Biochemist: The target is the uncharacterized acyl-CoA thioester hydrolase ZMO0511 from Zymomonas mobilis: MSNQVTKSDNSEPLAPAGEPAIRVIAMPANTNADGRMFGGWLMGMLDQAAGLVAARHALARVVTVAADSITFHAPVQVGDELSLYARLVKVGRTSMKIEVEGWRRVRHELETIKAISGLFTFVAIDEDRRPCQVPPMNETRLLSDKADK

The starting minibinder is: SAEEELRAKVETLEKEVRELEAKIAEETGSQVLLNQAKYALMDLKAIKKNKQPELVSDAKDELAHLREKFANS

Computed backbone of the complex, before any changes:
Amino acid sequence: MSNQVTKSDNSEPLAPAGEPAIRVIAMPANTNADGRMFGGWLMGMLDQAAGLVAARHALARVVTVAADSITFHAPVQVGDELSLYARLVKVGRTSMKIEVEGWRRVRHELETIKAISGLFTFVAIDEDRRPCQVPPMNETRLLSDKADK
Amino acid sequence: SAEEELRAKVETLEKEVRELEAKIAEETGSQVLLNQAKYALMDLKAIKKNKQPELVSDAKDELAHLREKFANS
Repeated sequence: MSNQVTKSDNSEPLAPAGEPAIRVIAMPANTNADGRMFGGWLMGMLDQAAGLVAARHALARVVTVAADSITFHAPVQVGDELSLYARLVKVGRTSMKIEVEGWRRVRHELETIKAISGLFTFVAIDEDRRPCQVPPMNETRLLSDKADK
Repeated sequence: SAEEELRAKVETLEKEVRELEAKIAEETGSQVLLNQAKYALMDLKAIKKNKQPELVSDAKDELAHLREKFANS
């Protein structure tokens, strides 16, 4: 049973500041008869959002190699607005770890609720589909890279 | 136990998705359908790890939906 969903008072943190990587309306093509969006659709949204951030950092094609710590906080219903926020948190030699969160809002309400979160790992690939080196993280290039978990 | 029952149900669904994924790769090679199978597997793995049996019915519906899309491709 979900212990993260509330209707009257929400003590959950607010959605991340800044622009989401993706904002969409949940459409019925990927829902069951009760209007609940399929988990695979939500995974696809997370993967796409994280991929945008990974590709921008790598300046190369990227592939998903792992999705970890996936948590379903609240269901997403058809008609909900879903906003996907993604943040690069760790860079290896060829790999990038990206935290992703999906926040839903019922169309006629102002408050948003965290629906899903996860940690995605991408690897940059070259034209021959071989792993290739990625730039270090921007804010720590000259000082040191700190891995955030 | 409830955990063993959940694990068994999810692992059965995972096997079915993998079998469908193999058929998609062999018969059409559709990257769209292959991605949907990949995401369905991610969903199932999360359900199993988080021990969320209430989501199994939705995952079954998702597999049925993917099978229908494949049959129509």

Structural biologist: All structures and binding outcomes here are computed predictions, untested by experiment.

Biochemist: In the first round, does the binder's D43G, E68K variant show enhanced affinity over the start?

Structural biologist: Yes, predicted affinity is enhanced, and it becomes the current lead. Binder Asp43, on helix 2, rests against target Gly39, whereas Gly43 only grazes target Met43 and Phe72. Binder Met42 trades target Ala67 for Phe120. Position 68 makes no steady contact, so removing a charge near hydrophobic groups is the likelier cause, though neither mutation is isolated.

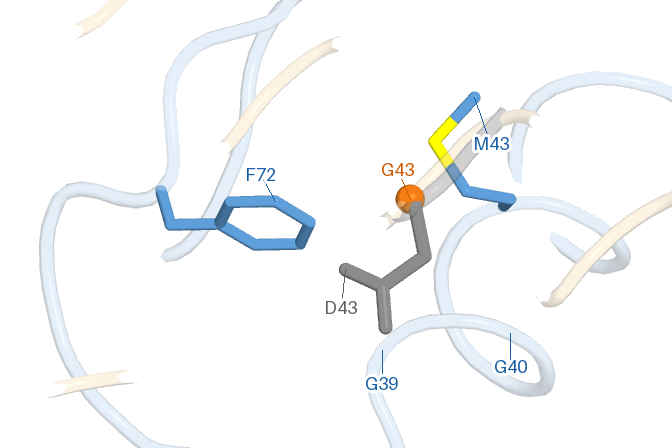
D43G near target Gly39, Gly40, Met43 and Phe72, with the old side chain gray, the new orange and the target's residues blue. Each close-up shows one of several predicted models, with close polar atoms joined by dashes; the text counts only contacts that most of the models share.

Biochemist: Tell me plainly whether Q31E with G43F helps or harms binding.

Structural biologist: It helps, by prediction, and both carry forward. Binder Phe43 lies against target Gly39 and Phe72, plausibly filling space that glycine leaves empty. Binder position 31 has no lasting contact before or after.

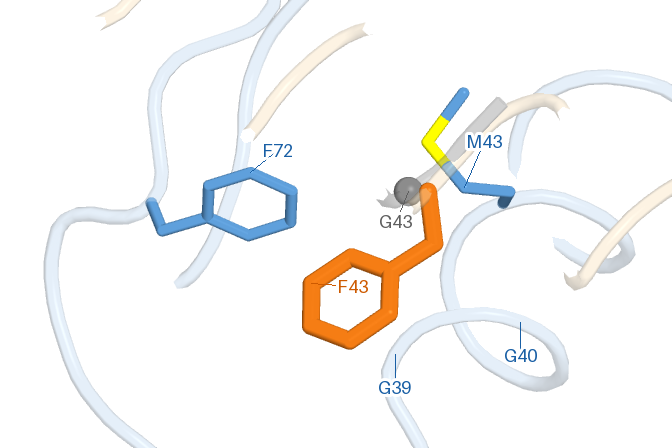
G43F beside target Gly39, Gly40, Met43 and Phe72.

Biochemist: What do F43H and E62W do to affinity?

Structural biologist: They lower predicted affinity, so the current lead stays. Binder His43 keeps phenylalanine's partners. On helix 3, Trp62 contacts target Phe38, Gly40 and Trp41 but loses Glu62's hydrogen bonds to the Gly40 and Trp41 backbone, which probably suits a carboxylate better. Binder Asp58 also loses its salt bridge to target Arg36.

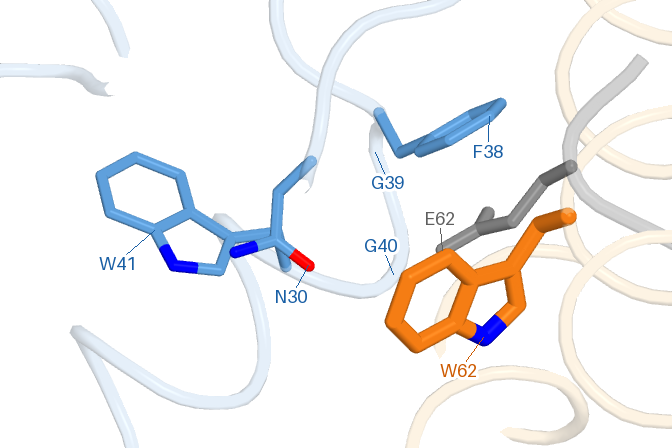
E62W beside target Phe38, Gly39, Gly40 and Trp41.

Biochemist: Are F43N, Q52A and K68E bad news for binding?

Structural biologist: No, they are slightly good news in the prediction, and this becomes the current lead. Binder Asn43 keeps target Gly39 but releases Phe72, which binder Ile47 and Asn50 now contact. Ala52 loses glutamine's faint touch on that ring, and the restored Glu68 has no steady partner. The small gain can't be assigned to one mutation.

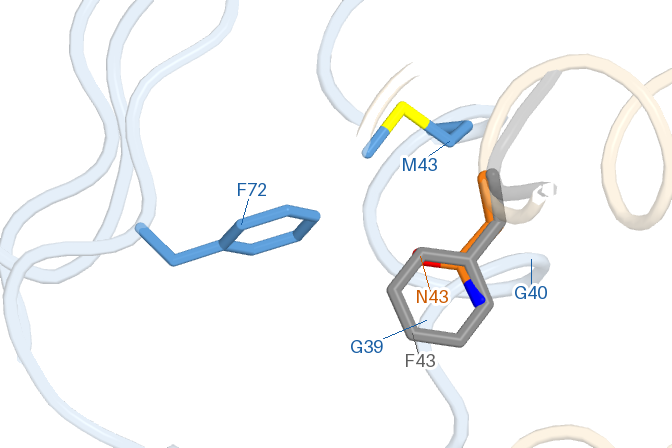
F43N near target Gly39, Gly40, Met43 and Phe72.

Biochemist: Does the A40L, L55F variant show enhanced affinity over the current lead?

Structural biologist: No, predicted affinity is diminished, and both are dropped. Binder position 40 still just brushes target Gly40, and 55 still meets Phe72. However, binder Met42 loses target Phe120, and His65 loses its hydrogen bond to the target's Ala29 backbone. The extra bulk may shift how the helices sit.

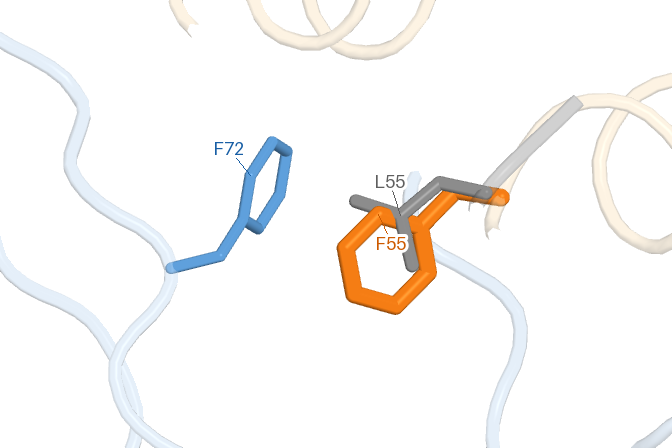
L55F beside target Phe72.

Biochemist: Do A40H and N43F help or harm?

Structural biologist: Neither, really, in the model, so neither is kept. Binder His40 only skims target Gly40, as alanine does. Phe43 reaches target Phe72 while binder Ile47 loses it, which looks like an even exchange.

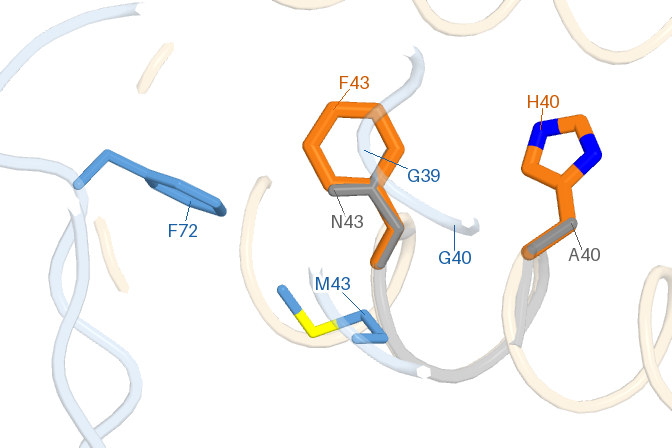
N43F and A40H near target Gly39, Gly40, Met43 and Phe72.

Biochemist: What do D58Q and D61N do to affinity?

Structural biologist: Nothing meaningful; predicted affinity holds steady and the current lead stands. Binder Asp58 gives up a hydrogen bond to target Asn32 and a salt bridge to Arg36. Gln58 instead bonds to the target backbone at Arg36 and Met37 and leans on Phe38, perhaps compensating. Binder Asn61 keeps target Asn32, so neither negative charge appears essential.

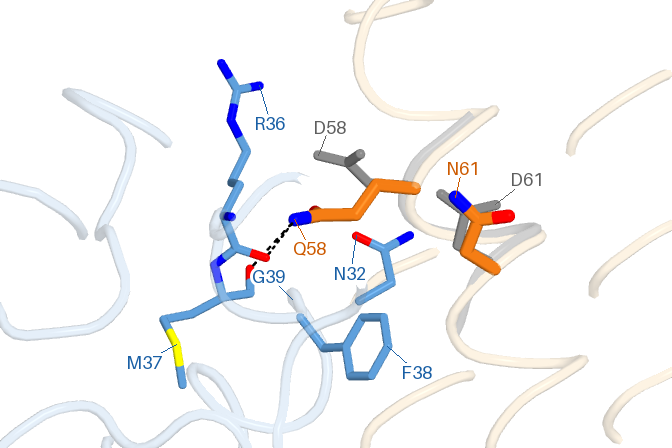
D58Q and D61N near target Asn32, Arg36, Met37 and Phe38.

Biochemist: Is Y39L with H65M bad news?

Structural biologist: No, neither good nor bad for predicted binding, and the pair is set aside. Binder Tyr39 spans target Gly40, Met43, Gly44 and Asp47, hydrogen bonding to the last; leucine keeps only Met43 and Gly44. Binder Met65 holds target Phe38 but loses the Ala29 bond. New contacts, including a salt bridge from binder Lys45 to target Asp68, may offset this.

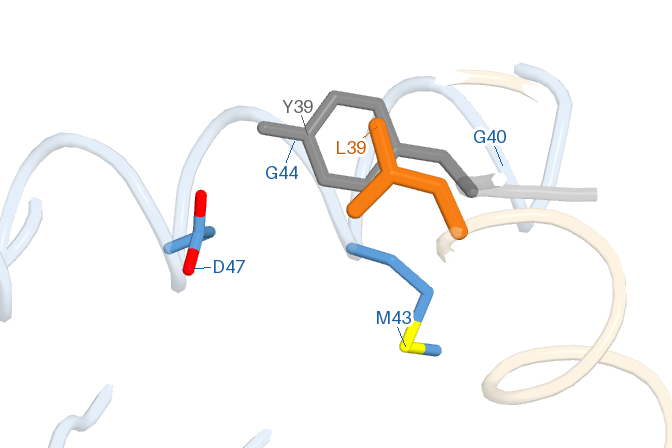
Y39L beside target Gly40, Met43, Gly44 and Asp47.

Biochemist: Does pairing Y39L with A40W enhance affinity?

Structural biologist: No, predicted affinity is greatly diminished, and the pair is rejected. No reliable binding arrangement emerges, so there are no contacts to interpret. Since the previous round tolerates binder Leu39, I suspect Trp40: it replaces a small residue near target Gly40, where an indole may not fit.

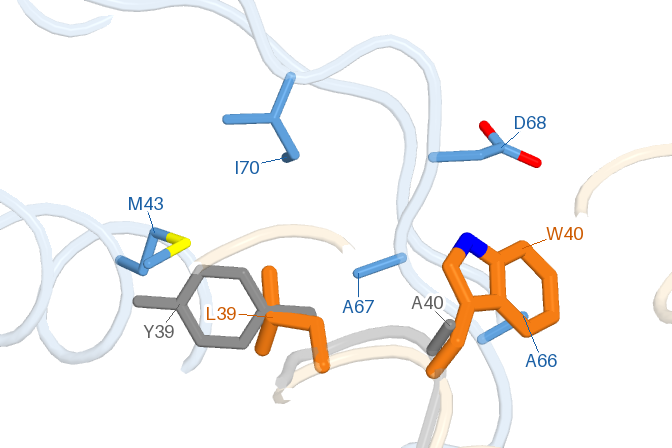
Y39L and A40W, with the old binder laid onto the new pose, near target Met43, Ala67, Asp68 and Ile70.

Biochemist: Tell me whether Y39W, A40F and D61V help or harm.

Structural biologist: They harm predicted binding severely, and none is kept. The binder can't be placed with confidence. Enlarging its Tyr39 and Ala40 together could crowd the target helix around Gly40, while valine removes a polar group beside target Asn32, but these are guesses.

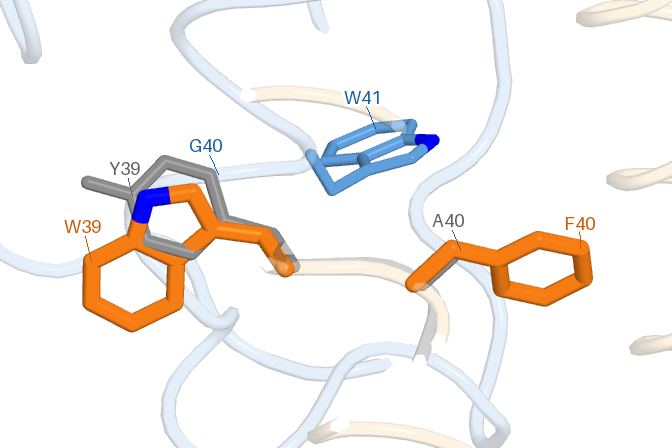
Y39W and A40F, with the old binder overlaid on the new pose, near target Gly40 and Trp41.

Biochemist: What do N43A and A46L do to affinity?

Structural biologist: They lower it sharply in the prediction, so the current lead remains. Binder Ala43 still meets target Gly39, and Leu46 adds target Thr71 to alanine's Ile70 and Phe72. Yet binder Asn50 loses its hydrogen bond to the Ile70 backbone, Ile47 loses Phe72, and Met42 loses target Ala67. Leucine may prop helix 2 away, gaining contact at its neighbors' expense.

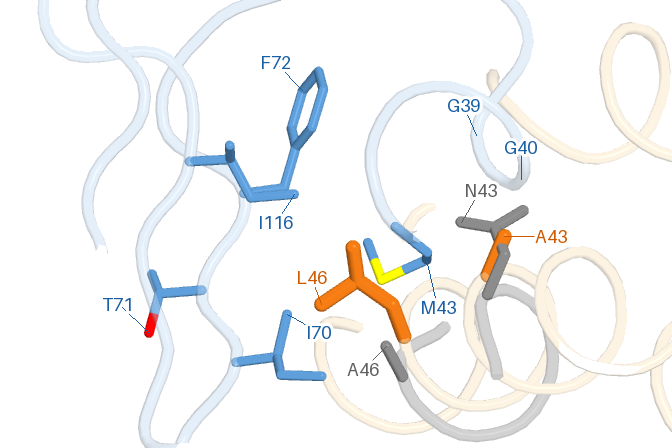
A46L and N43A near target Gly39, Ile70, Thr71 and Phe72.

Biochemist: Does the E14Q, N43Y variant show enhanced affinity?

Structural biologist: No, predicted affinity is comparable, and it isn't adopted. Binder position 14, on helix 1, doesn't engage the target. Tyr43 adds target Met43 and Phe72, but binder Ile47 loses Phe72 and Asp58 loses its bond to target Asn32. Gains and losses seem to cancel.

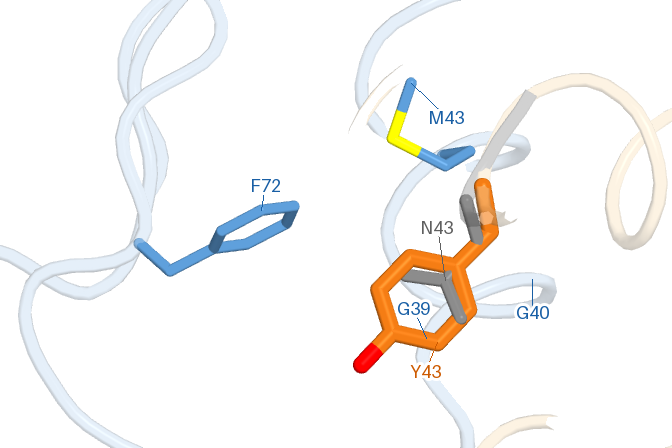
N43Y beside target Gly39, Gly40, Met43 and Phe72.

Biochemist: Does I24V with N43F help or harm?

Structural biologist: Neither, by prediction, so the current lead is unchanged. Binder position 24 has no steady target contact either way. Phe43 adds target Met43 and Phe72, with the same losses as tyrosine. A ring here apparently offers little over asparagine.

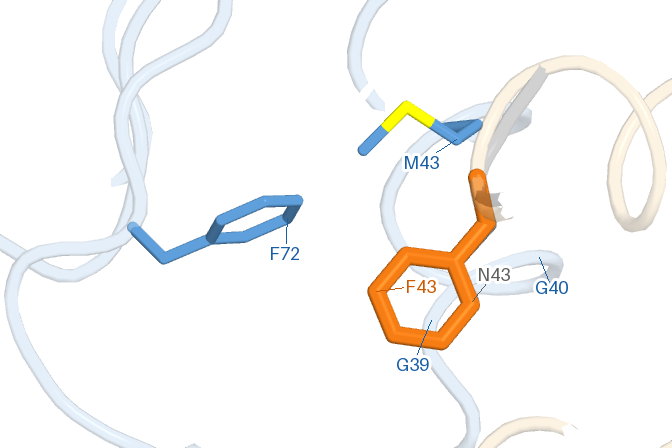
N43F beside target Gly39, Gly40, Met43 and Phe72.

Biochemist: What happens to affinity with I47T and E62Q?

Structural biologist: It is predicted to fall steeply, and both are discarded. There is no trustworthy pose to inspect. In the current lead, binder Ile47 touches target Phe72, while Glu62 lies on target Phe38 and bonds to the Gly40 backbone. Threonine offers less hydrophobic surface and glutamine is a weaker acceptor, so both patches may weaken together.

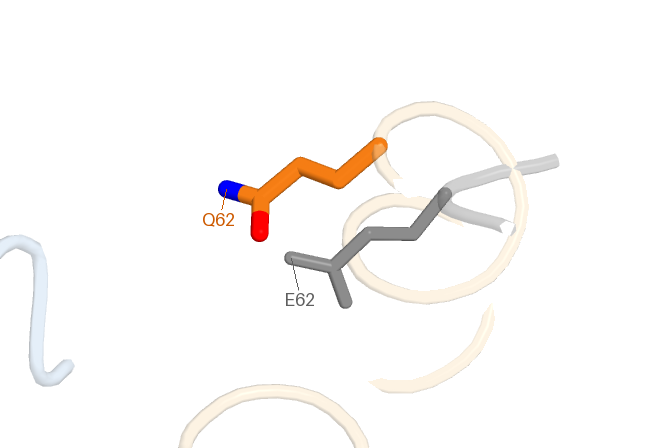
E62Q, with the old binder laid onto the new pose and no target residue close enough to draw.

Biochemist: Are M42V and A46K bad news?

Structural biologist: Yes, very bad news for predicted binding, and neither carries forward. Binder Met42 reaches target Met43, Ala67 and Phe120; the shorter valine keeps only Met43. Binder Lys46 bonds to the target's Ile70 backbone, but Asn50 loses that bond, and both it and Ile47 lose target Phe72. A long, charged side chain probably fits poorly here, though valine may share the blame.

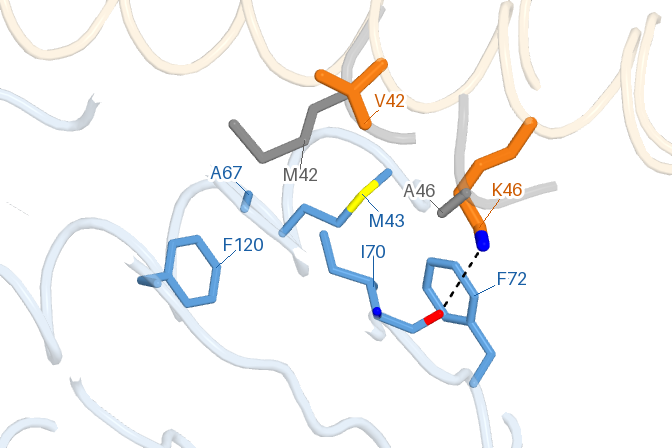
A46K and M42V near target Met43, Ala67, Ile70, Phe72 and Phe120.

Biochemist: Do M42Y, D58I and D61Q enhance affinity over the current lead?

Structural biologist: No, predicted affinity is far lower, and they are dropped. The modelled placement is too uncertain to explain why. Tyrosine might overfill the hydrophobic patch that binder Met42 occupies, and isoleucine can't reproduce Asp58's polar bonds to target Asn32 and Arg36.

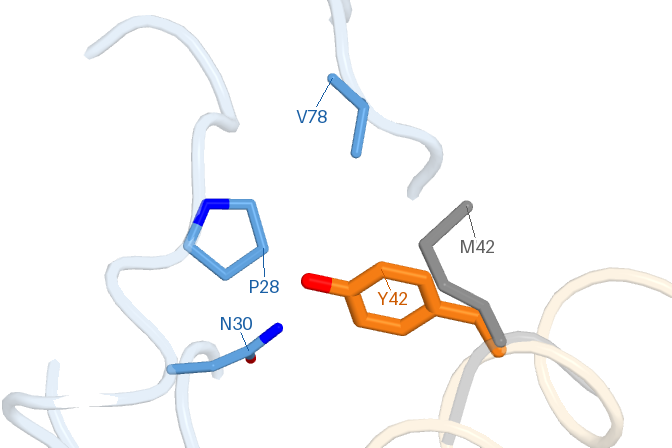
M42Y, with the old binder overlaid on the new pose, near target Pro28, Asn30 and Val78.

Biochemist: Plainly, do Y39H, N43F and K45R help or harm?

Structural biologist: Neither, in the prediction, and the current lead holds. Binder His39 keeps tyrosine's partners, including the hydrogen bond to target Asp47, suggesting that another polar ring can serve. Phe43 again takes over target Phe72 from binder Ile47, and Arg45 finds no steady partner. Binder Met42 shifts from target Ala67 and Phe120 to Thr64.

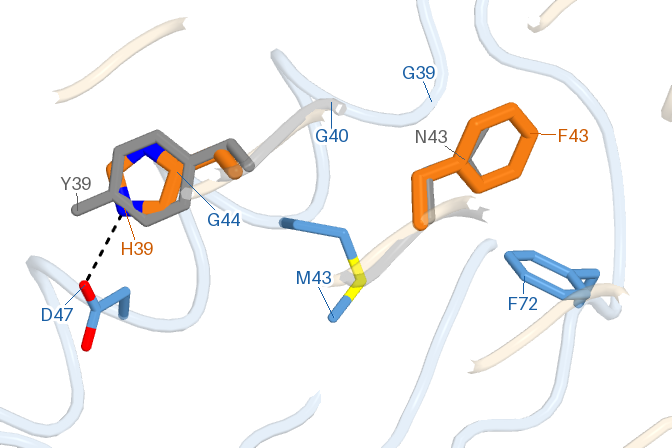
Y39H and N43F near target Gly39, Met43, Asp47 and Phe72.

Biochemist: What do M42I and N50I do to affinity?

Structural biologist: Nothing meaningful is predicted, so they aren't retained. Binder Ile42 keeps target Met43 and Ala67 but misses Phe120. Ile50 stays on target Phe72 without asparagine's bond to the Ile70 backbone. Both lost contacts seem dispensable when hydrophobic packing remains.

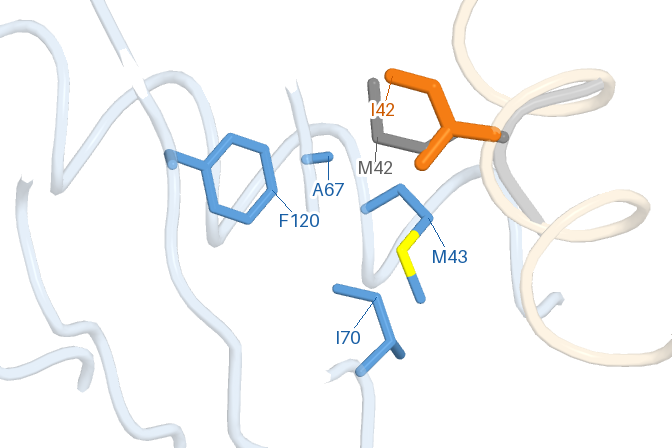
M42I beside target Met43, Ala67, Ile70 and Phe120.

Biochemist: Is the combination of A46V, D61S and E62G bad news?

Structural biologist: Yes, predicted binding is far worse, and it is rejected. Binder Gly62 loses the bond to the target's Gly40 backbone and hardly reaches Phe38, while Ser61 moves from target Asn32 to Phe38. Val46 keeps alanine's partners, but binder Ile47 and Asn50 come off target Phe72. Losing glutamate and crowding position 46 could both contribute.

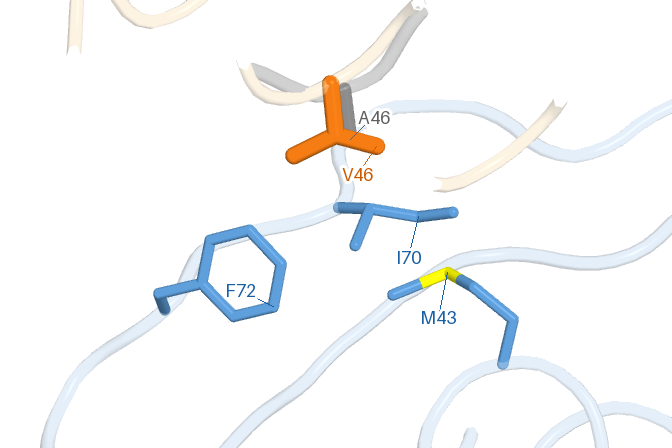
A46V beside target Met43, Ile70 and Phe72.

Biochemist: Which design is best overall?

Structural biologist: The one from round four, predicted to bind far better than the start, with the net mutations Q31E, D43N and Q52A: SAEEELRAKVETLEKEVRELEAKIAEETGSEVLLNQAKYALMNLKAIKKNKAPELVSDAKDELAHLREKFANS

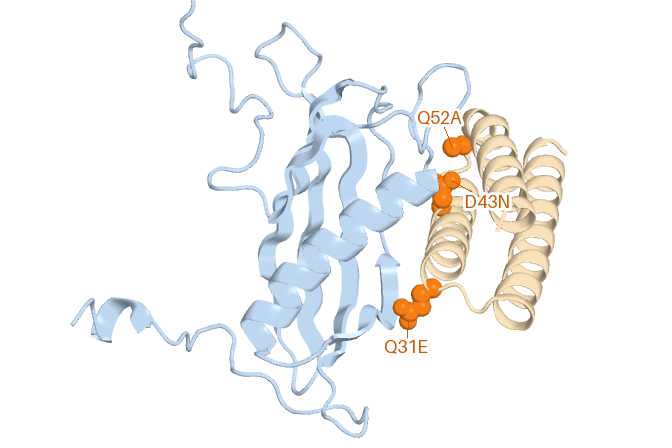
The final complex, with the target pale blue, the binder pale orange and side chains that differ from the start as orange spheres.

Biochemist: So what does this target want from a binder?

Structural biologist: The predictions favor close packing along binder helix 2. That means tyrosine or histidine at 39 facing target Met43 and Asp47, with leucine tolerated, and methionine or isoleucine at 42 against target Met43 and Ala67. At binder position 43, asparagine, phenylalanine and tyrosine fare similarly, in designs ahead of the aspartate-bearing start. A small Ala46 sits against target Ile70 and Phe72, with binder Ile47, Asn50 and Leu55 around that ring.

On helix 3, they favor Glu62 bonding to the target backbone at Gly40, polar residues at 58 and 61 near target Asn32 and Arg36, and histidine or methionine at 65 against target Phe38.

They disfavor enlarging binder Ala46, replacing Glu62, or putting large hydrophobic residues at 40, although histidine is tolerated there. Each warning is an inference from combined mutations, but each recurs across rounds.